Sequence changes in a minibinder against a Vibrio restriction endonuclease

The target is a restriction endonuclease from Vibrio, or possibly one domain of it.

Target sequence: MGFSNVNGISPKEFELMVKAWFTEAGQGLTAFDAKHREKLRGSDGEYEIDVFISYEAIGLKIDVIVECKKYNYPIGRDLVQVLKSKKDSLGSNKAVLFSTSRFQSGAIEYAAKNGIALIQVVDGKVIYIQNSLFHRREFPQEIEKYAGLFWGNNVDGKLLFPLAVSTNRTFCLSSYLGL

Starting binder sequence: SDELQIIFLPDDDPDYVTGYVNVVKEDKVIYALARKIPASDLDDEDEVEEAMEKLLEDFEEEYADEEFDL

Co-folded model of the target and the binder:
């Protein structure tokens, strides 16, 4: 059984899918906007951001920079450090790294300590959702084509557990954005 | 009610897959377990289902004294 990268979408298609996920998640937010490949001027130069999100919450302008990496190798700390540097230069409120490949443990630790969200996109068939531990045999609930795994959850001091989210009713992007 | 998630992901060692069992409440993982599973034990649907059952047994043993709302 193949538990590997999302295959069959281009880097551009991946970026647009992520933009669409944020657009759906942000439907309750004031002045919500999402832009693809937005050029922004920071303190030390100009950056092109794969997906740039802006909205208003409690009278404040909030922005999120999103980078999408469709690589055939694990995401190391270096790539998270680059995103952290862009976040600081742009003065952005939030930063998220989306990847089709897994995150190395050092990347997860760095991101958690530096306020960078890490989301791995996977084929939904690797995720099984059940509502009982004790039924004899219970098949998983509906499996989506693609799903997000949020990394960096703290479970009794442990950070290396993925949180899978459903795109049907509650997607953690809405919660991440503050809804 | 709480949600149970089982997730299979490639391990750093290609001979293995890591199986996760998580109890999720309000978008947070509140209980979790991870086990390495030989990749050869996940070749078909019957083997995957058997692996899930074993993971759940391990999870129940690990959290035998905890209360779940599933």
């Amino acid at each position: 059984m193949g538990f590997s990268n999302v295959n069959g979408i281009s880097p551009k298609e991946f970026e647009l899918m992520v933009k669409a996920w944020f657009t759906e998640a942000g439907q309750g937010l004031t002045a919500f906007d999402a832009k693809h490949r937005e050029k922004l001027r920071g303190s030390d130069g100009e950056y092109e951001i794969d997906v740039f999100i802006s909205y208003e919450a409690i009278g404040l302008k909030i922005d999120v920079i999103v980078e999408c990496k469709k690589y055939n190798y694990p995401i190391g700390r270096d790539l998270v450090q680059v995103l952290k540097s862009k976040k600081d230069s742009l003065g952005s409120n939030k930063a998220v790294l989306f990847s089709t490949s897994r995150f190395q443990s050092g990347a997860i630790e760095y991101a958690a300590k530096n306020g960078i969200a890490l989301i791995q996109v996977v084929d939904g068939k690797v995720i099984y959702i059940q509502n009982s531990l004790f039924h004899r045999r219970e098949f998983p609930q509906e499996i989506e084509k693609y799903a997000g795994l949020f990394w960096g959850n703290n479970v009794d001091g442990k950070l290396l557990f993925p949180l899978a989210v459903s795109t049907n009713r509650t997607f953690c992007l809405s919660s991440y954005l503050g809804l | 009610s709480d949600e149970l998630q089982i997730i299979f992901l490639p391990d750093d060692d290609p001979d293995y897959v890591t199986g996760y069992v998580n109890v999720v409440k309000e978008d947070k993982v509140i209980y979790a377990l991870a086990r390495k599973i030989p990749a050869s034990d996940l070749d078909d649907e019957d083997e995957v289902e058997e692996a899930m059952e074993k993971l759940l047994e391990d999870f129940e043993e690990e959290y035998a004294d905890e209360e779940f709302d599933l």

All structures and binding effects here are computed predictions, not experimental measurements.

Relative to the starting design, the first incumbent, changing L to I at binder position 4 makes the predicted interaction stronger. Both residues, in the binder's first strand, form a backbone hydrogen bond with target Q130 and lie against target Q130 and L133; isoleucine also reaches target S132. Its beta-branched side chain may suit the strand conformation. This variant becomes the incumbent.

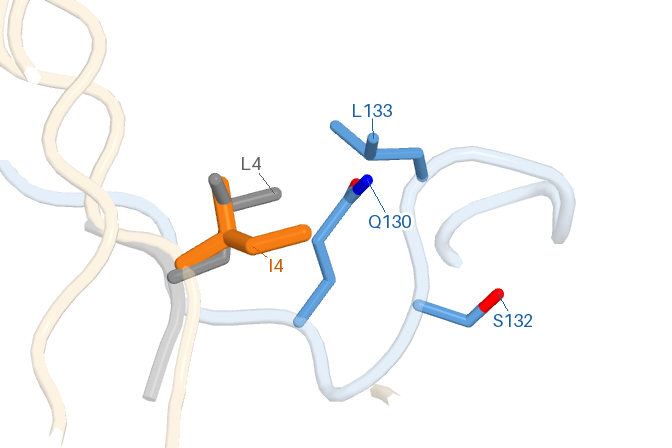
L to I at position 4, with the old side chain gray, the new one orange and target Q130, S132 and L133 blue. Throughout, dashed lines are the polar contacts of just the one model drawn; a bond that most other predictions lack is treated as absent in the text.

Bearing I to Y at position 6, the binder is predicted to bind more strongly. In the first strand, I6 offers only a backbone hydrogen bond to target Y128. Tyrosine keeps it, packs against Y128 and hydrogen-bonds to target Q130, so the larger side chain appears to engage surface that isoleucine misses. Elsewhere, binder I4 loses its contacts with target S132 and L133. The change is kept.

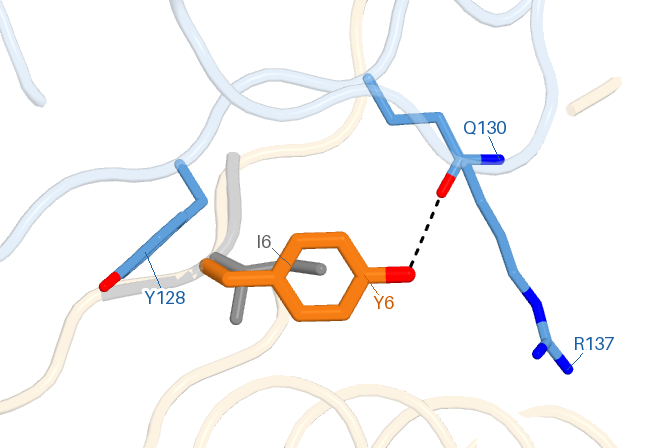
I to Y at position 6, with target Y128, Q130 and R137.

For M to Y at position 52 with E to D at position 53, the predicted binding outlook is negative. In the binder's helix, M52 rests against target Y128 and F139, whereas tyrosine hydrogen-bonds to target Q130 instead. Binder E53 has no stable contact, and aspartate only grazes target R137. Losing methionine's flexible nonpolar packing may be the cost, although the changes are not separated. Neither is kept.

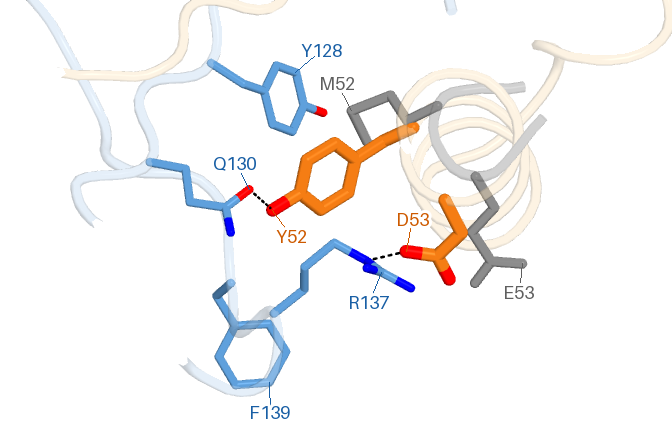
M to Y at position 52 and E to D at position 53, with target Y128, Q130, R137 and F139.

The computed effect of E to I at position 3 with D to Q at position 27 is about neutral for binding. In the first strand, isoleucine gives up a salt bridge to target R169 and most of the contact with target I129. Loop residue 27 retains contact with target F171 but not C172. These losses do not explain the unchanged outcome, and the incumbent stands.

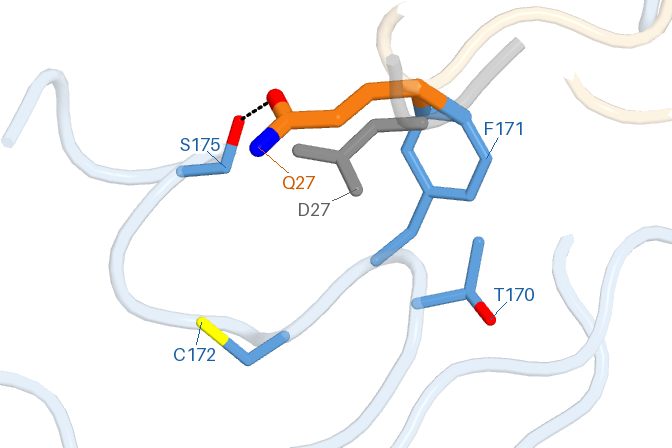
D to Q at position 27, with target T170, F171, C172 and S175.

Once Y to I at position 6 and I to V at position 30 are made, the binder is expected to grip more loosely than the incumbent. Residue 6 loses its packing against target Y128 and its hydrogen bond to target Q130, while residue 30, in the third strand, only brushes target V155 in either form. Given the earlier gain from tyrosine, its removal is the likelier cause. Both changes are dropped.

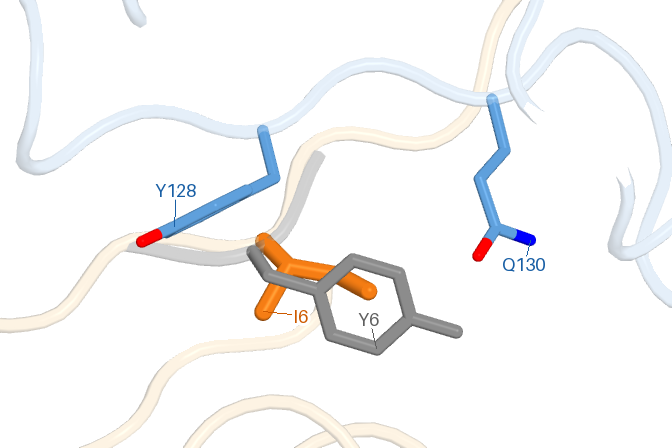
Y to I at position 6, with target Y128 and Q130.

Changing F to D at position 8 yields a binder predicted to grip far less firmly than the incumbent. This first-strand residue keeps its backbone hydrogen bond to target V126, but its packing against target F3 and Y128 disappears. A short, charged side chain probably cannot cover these aromatic residues, and is costly to strip of water beside them. F8 stays.

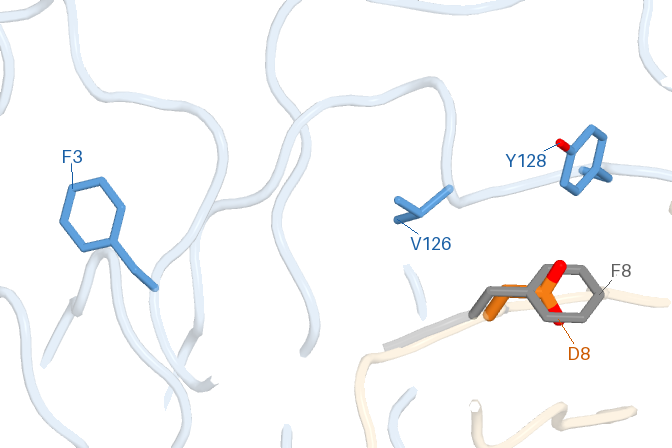
F to D at position 8, with target F3, V126 and Y128.

Relative to the incumbent, Y to F at position 6 leaves the modelled interaction about as strong. Phenylalanine preserves the contacts with target Y128 and rests against target Q130 without hydrogen-bonding to it. This suggests that the aromatic ring, more than the hydroxyl, gives the advantage over isoleucine. Y6 is retained.

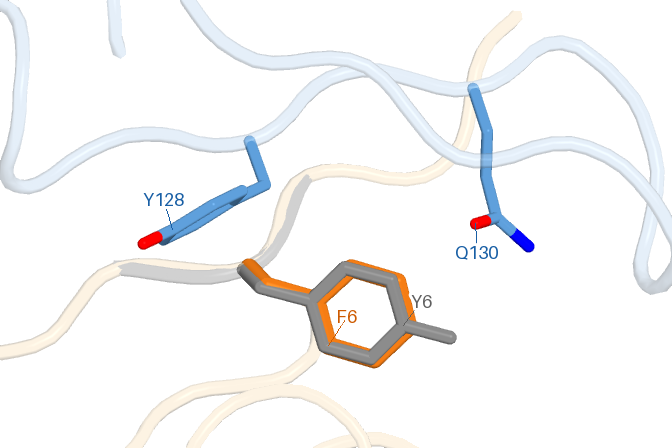
Y to F at position 6, with target Y128 and Q130.

With D to V at position 69, the binder binds with essentially unchanged predicted strength. Aspartate, in the C-terminal loop, only skims target S132, and valine finds no lasting partner for its nonpolar side chain. The change is not kept.

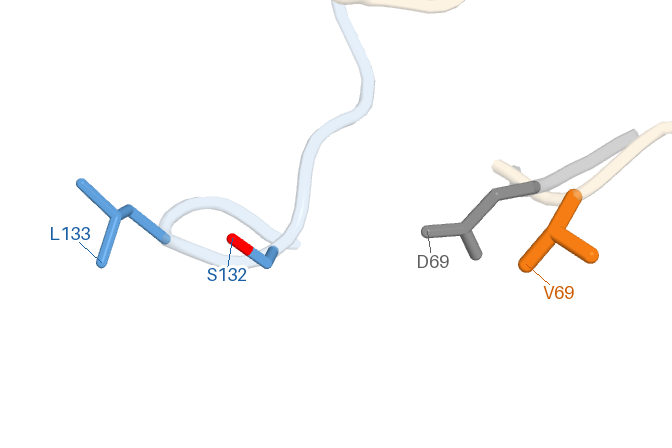
D to V at position 69, with target S132 and L133.

For D to Q at position 69, the computed binding outlook is neutral. The longer, uncharged glutamine also loses the faint contact with target S132 and forms no stable replacement, suggesting that this position contributes little. D69 remains.

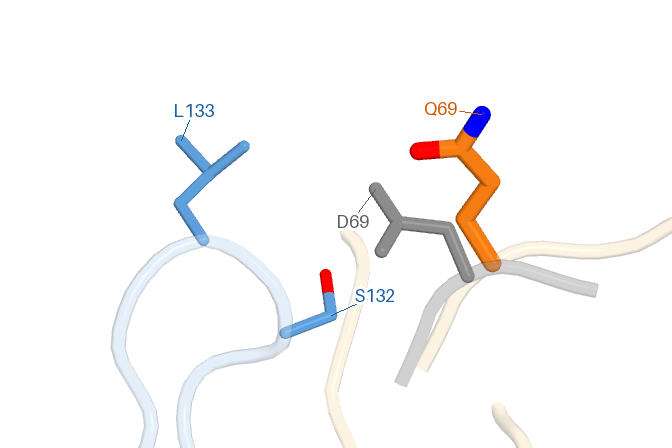
D to Q at position 69, with target S132 and L133.

The predicted effect of N to I at position 22 with E to D at position 67 is highly favorable for binding. In the second strand, N22 hydrogen-bonds to the backbone of target P162, whereas isoleucine packs against that proline. Loop residue 67 has no persistent target contact in either form. Elsewhere, binder E3 adds packing against target R169, and binder F8 shifts from target F3 to M1. A nonpolar, strand-favoring residue against the proline ring plausibly explains the gain, but neither change is tested alone. Both enter the incumbent.

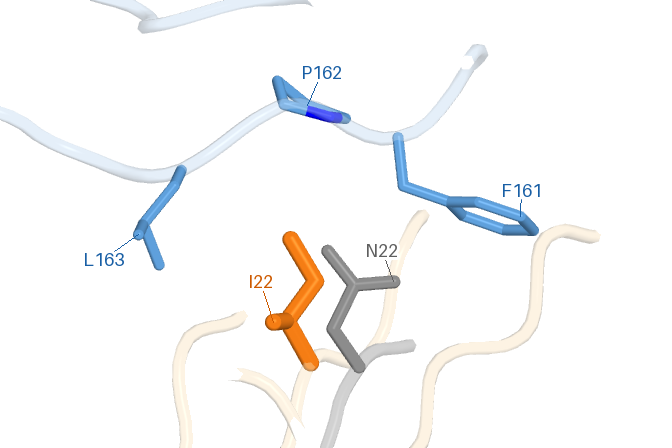
N to I at position 22, with target F161, P162 and L163.

Once L to Y at position 70 is made, the binder is expected to hold about as tightly as the incumbent. This terminal residue trades marginal contacts with target S132 and H135 for an equally marginal one with target F134. Binder K25 gains contact with target L133, while binder I22 loses target P162, a caution against crediting that one contact for the preceding gain. L70 stays.

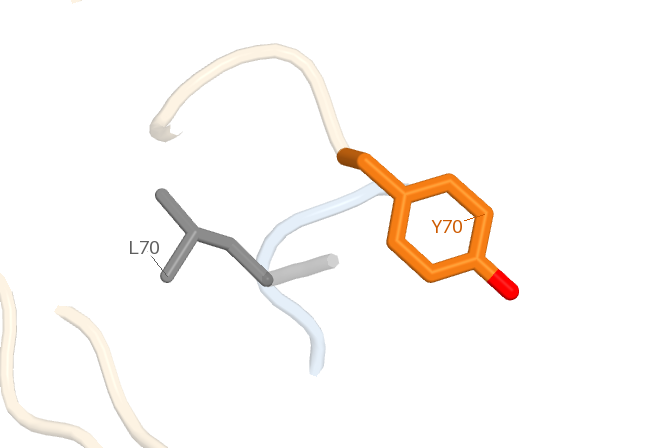
L to Y at position 70, with the old binder laid onto the new pose and no target residue near enough to draw.

Reverting I to L at position 4 yields a binder predicted to grip about as firmly as the incumbent. Both residues now make the same backbone hydrogen bond and packing contact with target Q130. The earlier advantage of isoleucine may therefore depend on the surrounding sequence. I4 is retained.

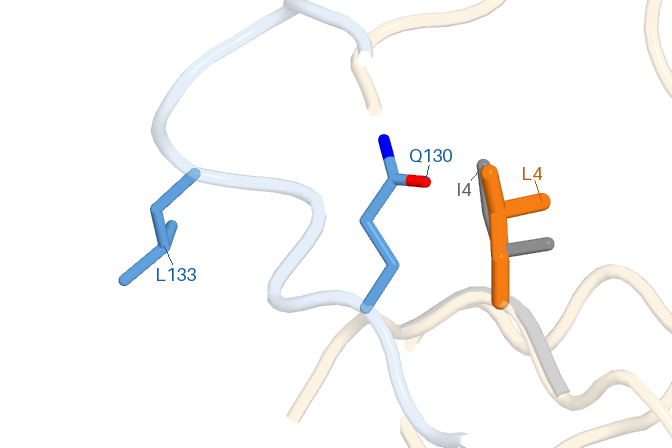
I to L at position 4, with target Q130 and L133.

Relative to the incumbent, V to I at position 48 makes the predicted interaction neither clearly stronger nor weaker. Either side chain reaches from the helix to target M1 and Y128, and the extra carbon finds no new partner. V48 stays.

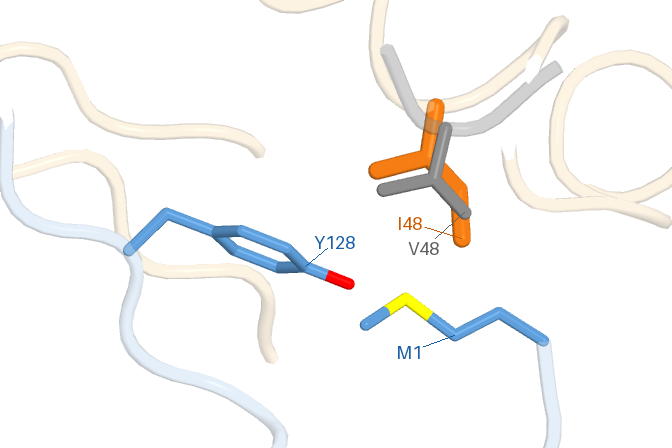
V to I at position 48, with target M1 and Y128.

Bearing L to F at position 33, the binder has about the same computed affinity. This third-strand residue only grazes target F161 before and after, so the new ring apparently achieves no useful aromatic packing. The variant is set aside.

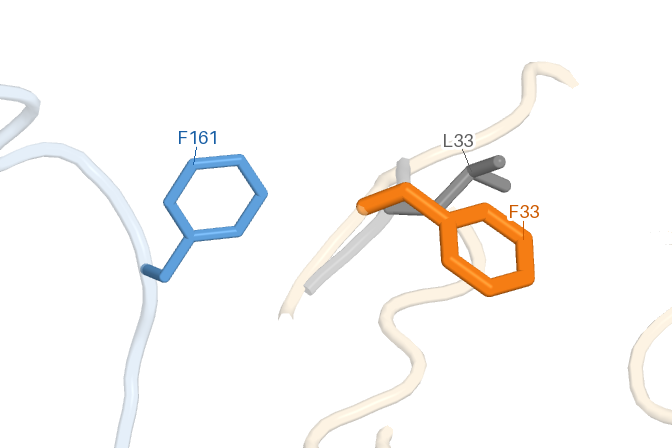
L to F at position 33, with target F161.

For E to L at position 60, the predicted binding outlook is neutral. Neither side chain at this helix position contacts the target consistently, which may be why swapping charge for nonpolar surface matters little. The incumbent stands.

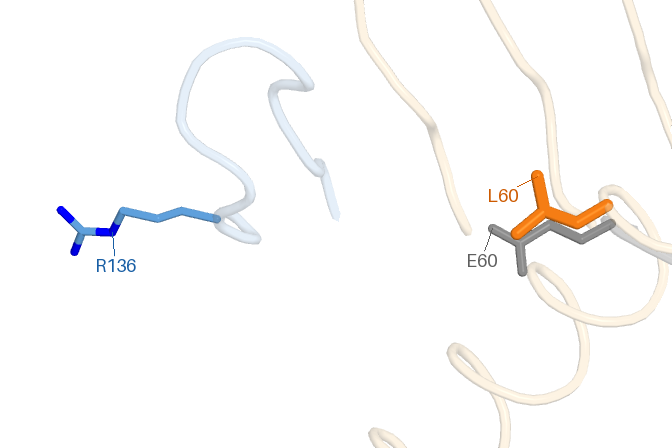
E to L at position 60, with target R136.

The modelled effect of E to R at position 49 is roughly neutral for binding. From the helix, the long arginine side chain lies against target F139, which glutamate scarcely reaches. The added contact brings no evident benefit, and E49 remains.

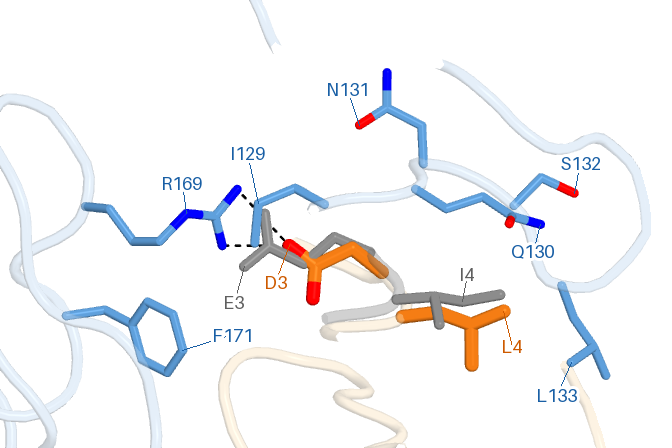
E to R at position 49, with target F139.

Once E to D at position 3 and I to L at position 4 are made, the binder is expected to grip more loosely than the incumbent. Aspartate keeps the contact with target I129 and the salt bridge to target R169, but no longer packs against that arginine. Residue 4 keeps its contacts, while binder Y6 loses its hydrogen bond to target Q130. Because leucine alone is neutral in this background, the shorter acid is the likelier cause. Neither change is kept.

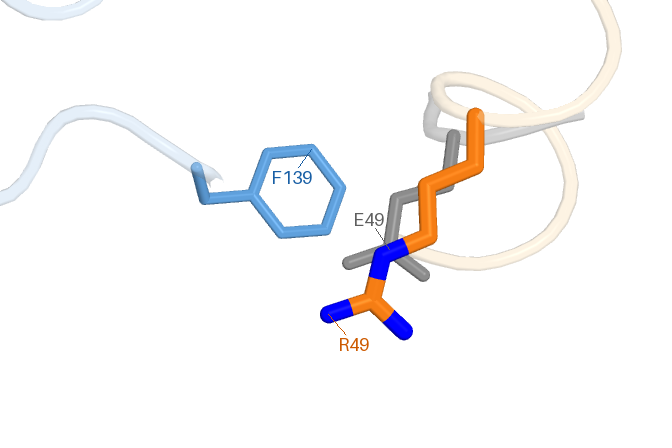
E to D at position 3 and I to L at position 4, with target residues including I129, Q130 and R169.

Combining E to H at position 3 with V to A at position 24 yields a binder predicted to grip far less firmly than the incumbent. Histidine hydrogen-bonds to target R169, replacing the salt bridge and the packing against target I129 and R169. In the second strand, alanine loses valine's contact with target F171 and only brushes target L163. Binder I7 also parts from target P162. Since an earlier variant tolerates losing the salt bridge, lost nonpolar packing may matter more, but neither change is isolated. Both are dropped.

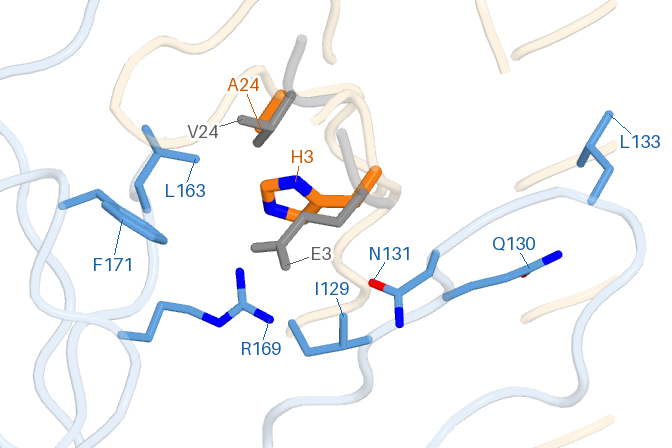
E to H at position 3 and V to A at position 24, with target residues including I129, L163, R169 and F171.

The best design overall carries L to I at position 4, I to Y at position 6, N to I at position 22 and E to D at position 67. It is predicted to bind far better than the starting design, and its interface is modelled with confidence.

Final binder sequence: SDEIQYIFLPDDDPDYVTGYVIVVKEDKVIYALARKIPASDLDDEDEVEEAMEKLLEDFEEEYADEDFDL

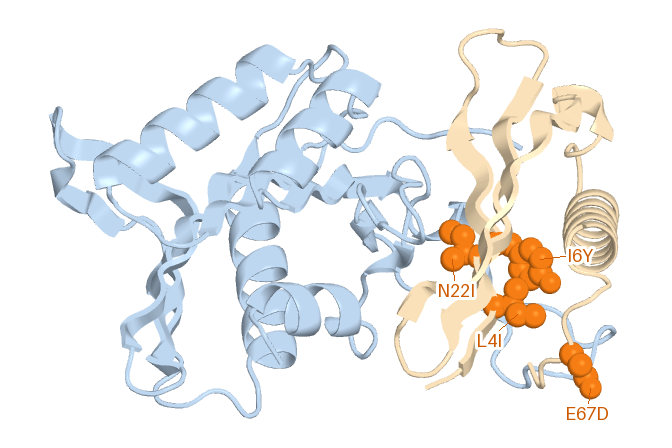
The final complex, with the target pale blue, the binder pale orange and side chains that differ from the start as orange spheres.

The predictions favor a binder whose first strand pairs, through the backbones of residues 4, 6 and 8, with target Q130, Y128 and V126. They favor an aromatic ring at position 6, either tyrosine or phenylalanine, and phenylalanine at position 8, both against target Y128. Position 4 accepts isoleucine or leucine in the final background. On evidence from paired changes, they also favor branched nonpolar residues at binder positions 22 and 24, facing target P162 and F171, methionine at position 52, and glutamate at position 3 near target R169, though isoleucine is tolerated there in one pairing. Binder I7, L9 and Y20 add nonpolar packing, and binder D12 forms a salt bridge with target R102, but these positions are untested.

The predictions disfavor aspartate at binder position 8 and loss of the ring at position 6. Less certainly, they disfavor aspartate or histidine at 3, alanine at 24 and tyrosine at 52. The changes tried at positions 33, 48, 49, 60, 69 and 70, mostly peripheral, offer no predicted gain.